Student: What is the target, and what are the two starting sequences?

Tutor: It is MreB, the actin-like protein that helps rod-shaped bacteria keep their shape, here from Pseudomonadales and possibly as a single domain. Structures and outcomes alike are computed: each effect comes from comparing a structure prediction model's interface scores, not from an experiment.

Student: Here are the sequences, then.
Target: MRKALTVELYVKVATDTFRISLLSEPGREQSFRSTEVFTTRRLLVGEFSIAENCLKKAIASVVGKSLIPKSVAVVIHPEEMVDGGLSQVEERIYRELCYGAGARKVALWVGKDLSPSELRKLLDKV
Starting binder: MNEEEALLELFRLFFRLYRLYKRIARRGGGKGAREVEYPLRMIEKIAEEAAELHEERRERRRR

Predicted complex (target, then binder):
């Protein structure tokens, strides 16, 4: 098993924006604002294909080029429009968004910011 | 089947269709992407409107 082939990302979602950091480099968060609007009145990710394209480019930028293919694991953390919790439909949208953007492994989190060790715990449960 | 379960099944079908059309687009290159652009947009809009309606109903049930 080739354990060094996985990149773990913390992806926070806000209005038309993804903020992404590597779990290995938590202080180096990068912000990616979508050129087209994907947030709608009631859904943080409403325009799915626009959000998917934005996140795909953002992940590619953070992961960078490599001679060795890397597997991507994501903790996705919506920061807005979470009052009352997420519906099962909203949870499905976030998971599908990450898979479409290139993730092989996805964990969903709502709440306060998590430490790298807490993030790894979430990803290990998937 | 209750409303939330039915809507979740609708989204499972939407994502299956979405992935299928994306695969068709990739096999057709630039021409393929243009040929499926409108169908993909329509499917996406149906799913978005269904999710928006569901969220509106959840908001009305909250205190």
């Amino acid at each position: 098993m080739r354990k060094a082939l996985t990149v773990e990302l913390y992806v926070k979602v806000a209005t038309d924006t993804f903020r992404i950091s590597l779990l290995s480099e938590p202080g180096r968060e990068q912000s990616f604002r979508s050129t087209e609007v994907f947030t709608t009145r009631r859904l943080l990710v409403g325009e799915f294909s626009i959000a998917e394209n934005c996140l795909k480019k953002a992940i590619a930028s953070v992961v960078g080029k490599s001679l060795i293919p890397k597997s991507v694991a994501v903790v996705i953390h919506p920061e807005e429009m979470v009052d009352g919790g997420l519906s099962q439909v909203e949870e499905r949208i976030y998971r599908e968004l990450c898979y479409g953007a290139g993730a092989r492994k996805v964990a969903l989190w709502v709440g306060k910011d998590l430490s790298p060790s807490e993030l790894r715990k979430l990803l290990d449960k998937v | 089947m209750n409303e939330e379960e039915a809507l979740l099944e609708l989204f499972r079908l939407f994502f299956r269709l979405y992935r299928l059309y994306k695969r068709i687009a990739r096999r057709g290159g630039g021409k393929g992407a243009r040929e499926v652009e409108y169908p993909l947009r329509m499917i996406e809009k149906i799913a978005e409107e269904a999710a928006e309606l569901h969220e509106e109903r959840r908001e009305r049930r909250r205190r």

Tutor: The binder is a small protein that lays two helices on the target. The site combines a target helix around Phe48, Ser49 and Glu52, a second one running from Gln88 past Val89, Arg92 and Ile93 to Glu96, and loops containing Arg42, Leu43, Glu47 and Gly84. So it offers greasy patches ringed by charge. Binder helix 1 places Phe11, Phe15 and Tyr18 there; helix 2 brings a row of glutamates near Arg42 and Glu47.

Student: Take Glu59 near the end of binder helix 2. What does Glu59Arg do?

Tutor: Computed binding is about unchanged, so the best design so far remains the starting one. Glu59 forms a salt bridge with the target's Arg42, while Arg59 puts a like charge near it. That this costs so little suggests the pairing matters little at this end of the helix.

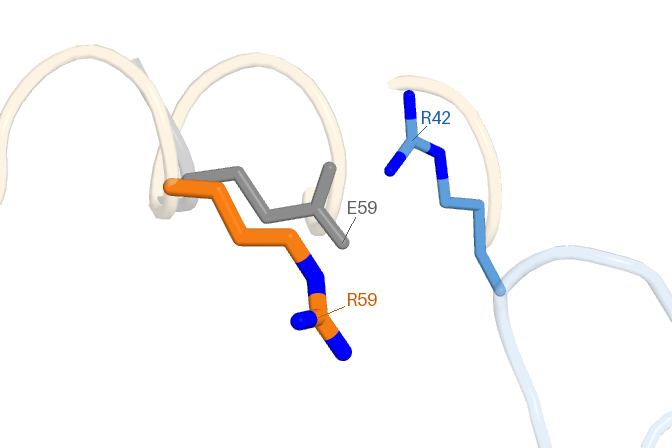
Glu59Arg on the binder, with the old side chain in gray, the new one in orange and the target's Arg42 in blue. Only one of the repeated predictions is pictured each time, with dashes for its possible hydrogen bonds; some don't hold up in repeat predictions, and the text doesn't count them.

Student: On helix 1, Arg12 lies against the target's Arg92, two positive charges together. What about Arg12Ala?

Tutor: This mutant is predicted to bind about as well as its parent, and the best design so far stays put. Alanine removes the like charge but also nearly all contact with Arg92. Perhaps the relief and the loss cancel.

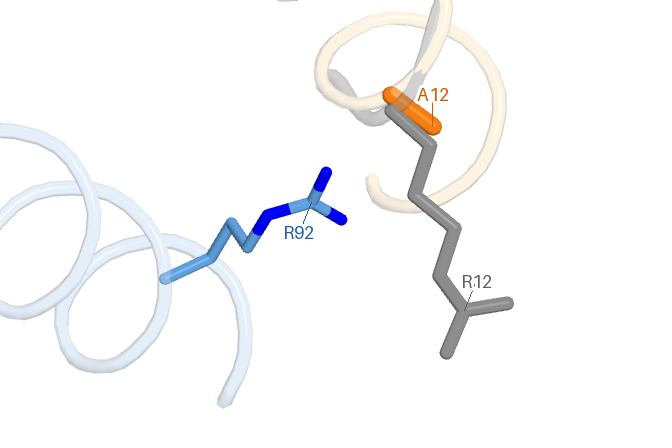
Arg12Ala on the binder, beside the target's Arg92.

Student: Tyr18, also on helix 1, touches Phe48, Ser49 and Glu52 of the target. How does Tyr18Ile fare?

Tutor: It is a poorer predicted binder and is not kept. Tyrosine packs on all three residues and hydrogen-bonds to Glu52; isoleucine holds no steady contact with the target. The pose also shifts, and binder Arg19 loses its salt bridge with Glu52. Isoleucine has neither an aromatic ring nor a hydroxyl, which probably explains part of the drop.

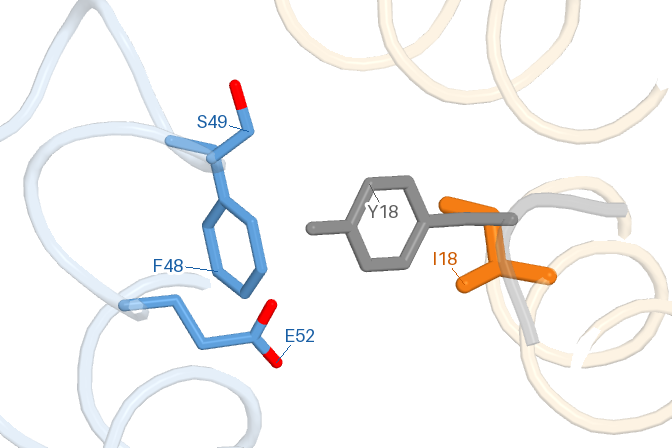
Tyr18Ile on the binder, with the target's Phe48, Ser49 and Glu52.

Student: Glu52 of the binder, on helix 2, sits by the target's Thr40, Arg42 and Leu43. What follows from Glu52Ser?

Tutor: There is no real change in computed binding, and the change is not carried forward. Serine keeps only the packing on Arg42, giving up the hydrogen bond to Thr40 and the contact with Leu43. Binder Glu48 now hydrogen-bonds to Thr40 instead, which may make up for some of the loss.

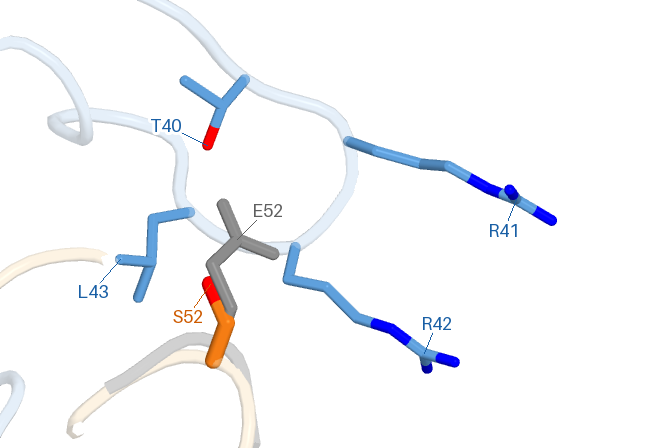
Glu52Ser on the binder, with Thr40, Arg41, Arg42 and Leu43 of the target.

Student: Glu44 starts the contacts of helix 2, close to the target's Glu47. Does Glu44Gln alter much?

Tutor: It is disfavored by the calculation, and the best design so far is unchanged. Glu44 hydrogen-bonds to Ser49 and to the backbone of Phe48 and Ser49, despite the like charge of Glu47. Glutamine is neutral and bonds to Glu47 and Ser49, but the backbone bonds go. Losing them may outweigh the relief from repulsion.

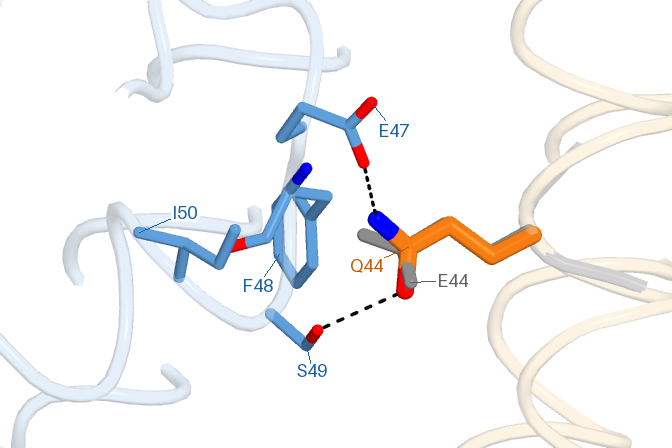
Glu44Gln on the binder, with Glu47, Phe48, Ser49 and Ile50 of the target.

Student: Phe11 on helix 1 packs on Val89 and Ile93 of the target. What happens with Phe11Trp?

Tutor: Computed binding goes down, so phenylalanine stays. Tryptophan touches the same two residues, but binder Lys45 loses its salt bridge with Glu47, and Glu55 its contact with Glu90. The larger ring may be a tight fit here.

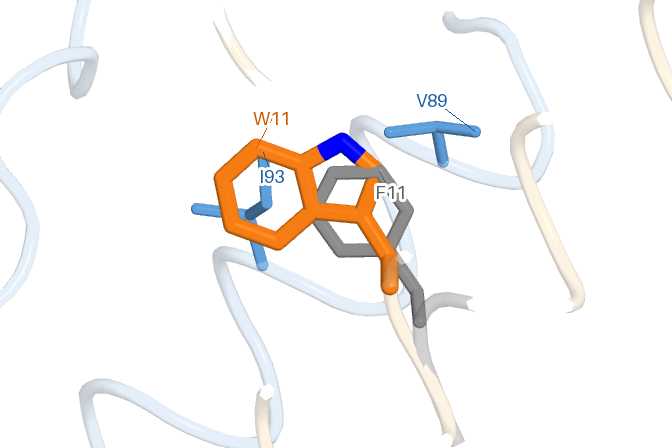
Phe11Trp on the binder, against the target's Val89 and Ile93.

Student: Back to position 12, with Arg12Pro this time?

Tutor: This one is predicted to bind better, and it becomes the best design so far. Proline packs on Arg92 without arginine's like charge. Yet alanine also removed that charge and gained nothing, so charge alone can't be the reason. The pose shifts too: Phe11 now reaches Arg92, Leu40 packs on Ser49, and Glu48 forms a salt bridge with Arg42. The contacts don't show which of these matters.

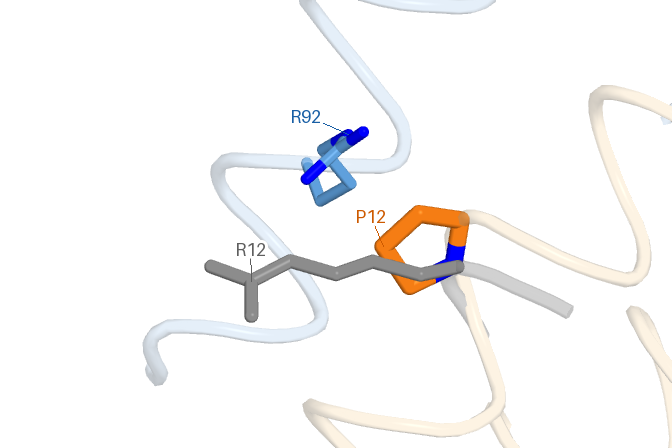
Arg12Pro on the binder, next to the target's Arg92.

Student: With proline at 12, Phe11 touches Arg92 as well as Val89 and Ile93. How does Phe11Trp do in this setting?

Tutor: Much worse: computed binding falls sharply, and the change is dropped. Tryptophan again keeps its neighbors, but binder Glu48 loses its salt bridge with Arg42. As before, the bulk of the side chain is a plausible culprit.

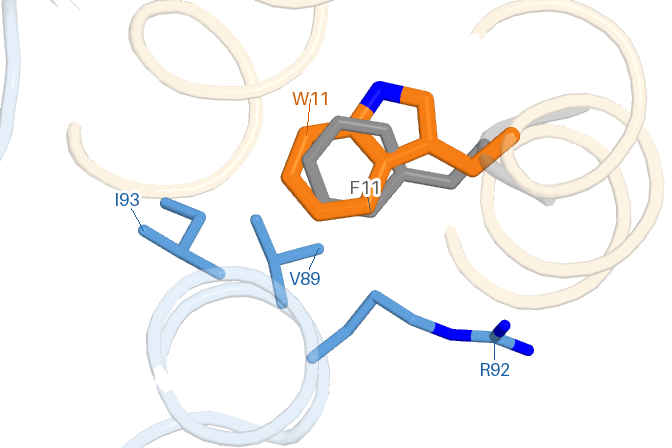
Phe11Trp in the proline-12 design, with Val89, Arg92 and Ile93 of the target.

Student: What about a pair on helix 2, Glu44Tyr + Glu48Met?

Tutor: The pair is a poorer predicted binder, and neither change is kept. Tyr44 packs on Gly46, Phe48 and Ile93 and hydrogen-bonds to the backbone of Val45; Met48 packs on Leu43 and Ile93. In exchange, Glu48's salt bridge with Arg42 and Glu44's bond to the Phe48 backbone vanish, and the pose shifts. Extra greasy contact apparently doesn't repay that, though the two changes can't be told apart.

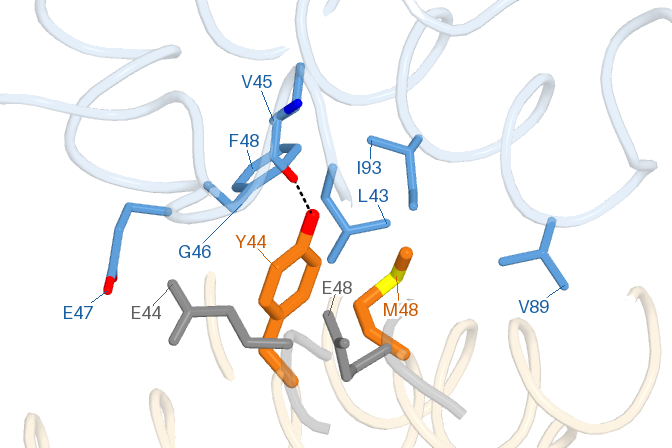
Glu44Tyr + Glu48Met on the binder, with Leu43, Val45, Gly46, Glu47, Phe48, Val89 and Ile93 of the target.

Student: And Ala47Val + Arg58Asn? Ala47 faces the middle of the site, while Arg58 lies further along helix 2.

Tutor: Together they are strongly disfavored by the calculation, so both are set aside. Ala47 only grazes Leu43, Val89 and Ile93, whereas valine packs on all three. Arg58 packs on Asp83 and Gly84 and hydrogen-bonds to the Asp83 backbone; asparagine is shorter and loses most of that. Valine may crowd the helices, but this mutant doesn't say which change does the harm.

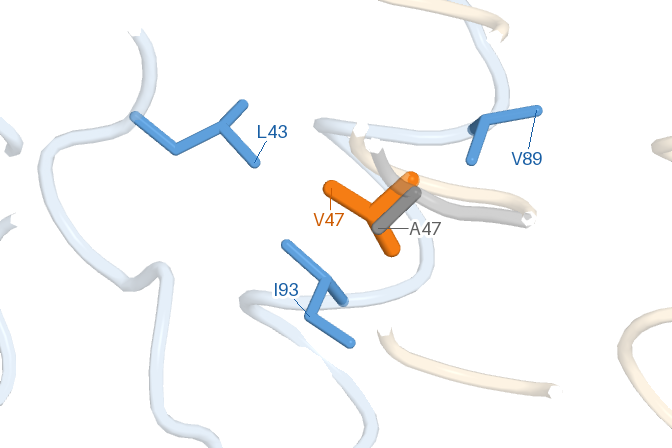
Ala47Val on the binder, with the target's Leu43, Val89 and Ile93.

Student: Then consider position 58 by itself, with Arg58Ile.

Tutor: It is favored by the calculation and joins the best design so far. Isoleucine gives up the hydrogen bond to the Asp83 backbone and the packing on Asp83, keeping its contact with Gly84. Arginine's polar contacts are evidently not essential in the model, and a greasy side chain may suit this spot, though the contacts alone don't explain a gain.

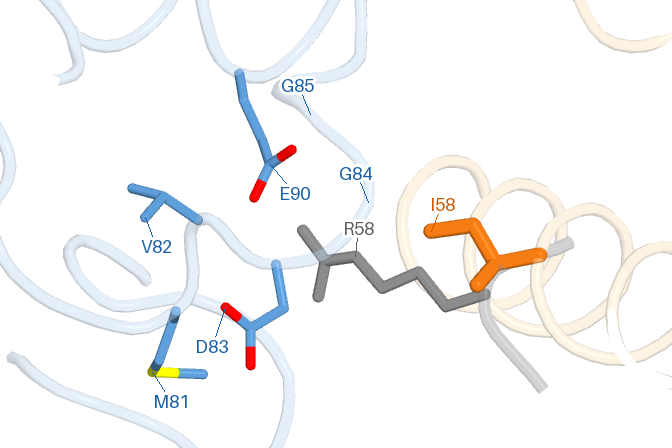
Arg58Ile on the binder, near the target's Met81, Val82, Asp83, Gly84, Gly85 and Glu90.

Student: What does Phe11Trp + Glu44Asn do?

Tutor: Computed binding is worse, and the pair is rejected. Trp11 touches the same target residues as phenylalanine. Asn44 keeps the bond to the Phe48 backbone and adds one to Glu47, with no like charge. Since Phe11Trp is also unfavorable alone, it may account for the drop, but asparagine's share is unknown.

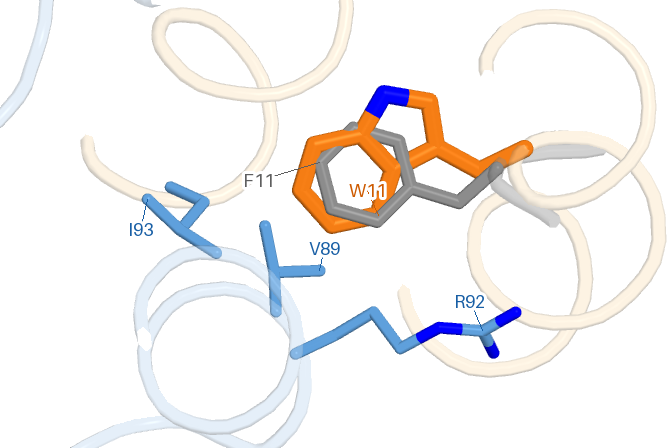
Phe11Trp, from the mutant that also carries Glu44Asn, with Val89, Arg92 and Ile93 of the target.

Student: Tyr18Phe removes only a hydroxyl. Does that matter?

Tutor: Yes, it is predicted to bind worse, and tyrosine stays. Phenylalanine still packs on Phe48, but the hydrogen bond to Glu52 and the packing there are gone. With the ring retained, the missing hydroxyl is the likeliest reason.

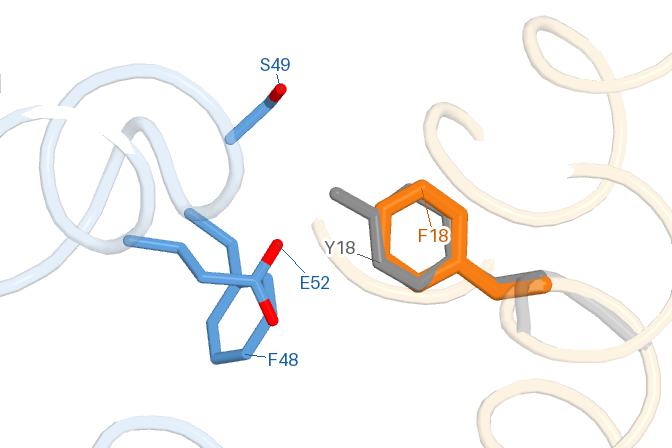
Tyr18Phe on the binder, with the target's Phe48, Ser49 and Glu52.

Student: Now Pro12Trp + Glu52Asp, one change on each helix?

Tutor: The pair is a better predicted binder and becomes the best design so far. Trp12 packs on Arg92 and also reaches Glu96, while Asp52 forms a salt bridge with Arg42, where Glu52 only packed. A broad ring over Arg92 and a negative charge by Arg42 both make sense, but the changes came together, so neither can claim the gain.

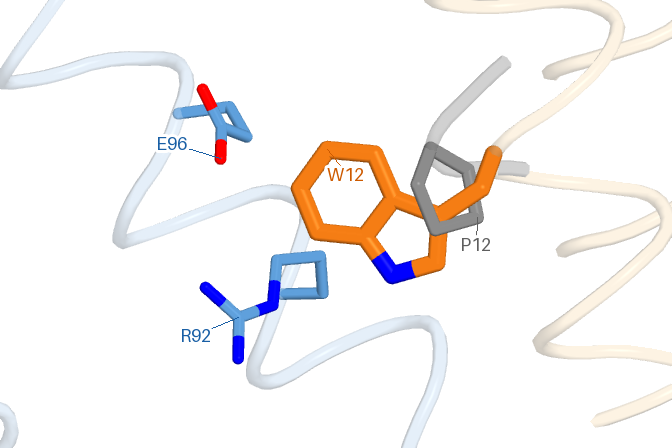
Pro12Trp, from the mutant that also carries Glu52Asp, with Arg92 and Glu96 of the target.

Student: If aspartate appears at 52, what about Glu44Asp?

Tutor: Computed binding drops steeply, and glutamate stays. Asp44 keeps the like charge near Glu47 and even hydrogen-bonds to the Phe48 backbone. Elsewhere, though, Tyr18 loses Ser49, Ile46 loses Val89 and Ala47 loses Leu43. The shorter side chain may seat the helix differently, but the contacts don't fully explain so large a fall.

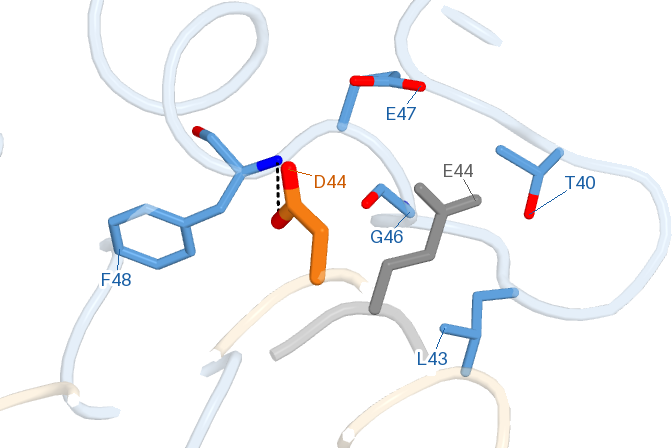
Glu44Asp on the binder, with Thr40, Leu43, Gly46, Glu47 and Phe48 of the target.

Student: And Tyr18Ile + Leu40Met, where Tyr18 and Leu40 both touch Ser49?

Tutor: This mutant is far worse by prediction, and the best design so far stands. The model no longer places either new side chain with confidence, so there are no contacts to interpret. Tyr18Ile is unfavorable alone too, which fits, but the part played by Leu40Met can't be separated.

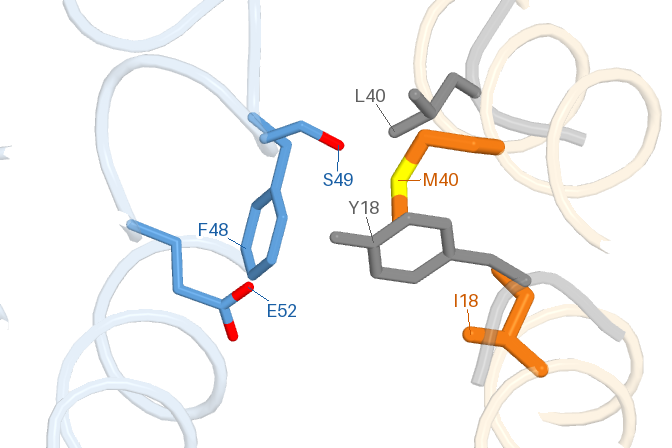
Tyr18Ile, from the mutant that also carries Leu40Met, with the target's Phe48, Ser49 and Glu52.

Student: Which design finishes as the best?

Tutor: The one carrying Arg12Trp, Glu52Asp and Arg58Ile relative to the start. It is predicted to bind far better than the starting design, though whether it truly binds is unknown.
Final binder: MNEEEALLELFWLFFRLYRLYKRIARRGGGKGAREVEYPLRMIEKIAEEAADLHEERIERRRR

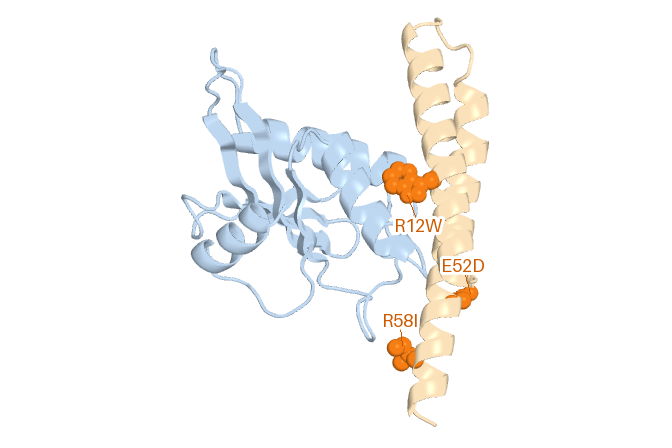
The whole final complex, with the target in pale blue, the binder in pale orange and the side chains that differ from the start as orange spheres.

Student: So what does this target want from a binder?

Tutor: The predictions favor an aromatic face on helix 1. Position 11 wants phenylalanine over Val89, Arg92 and Ile93; tryptophan lowers computed binding each time it appears. Position 18 wants tyrosine, whose ring meets Phe48 and whose hydroxyl reaches Glu52. At position 12, beside Arg92, arginine is no better than alanine, proline does better, and tryptophan does well in company with Glu52Asp.

On helix 2, keep glutamate at 44: every replacement tried scores worse, though two came with other changes. Near Arg42, acidic side chains at 48 and 52 look sensible, but serine at 52 costs little and aspartate was never tested alone. Position 58 accepts isoleucine. Be wary of bulk at 47, where the one test of valine was confounded, and don't spend effort on the charge at 59.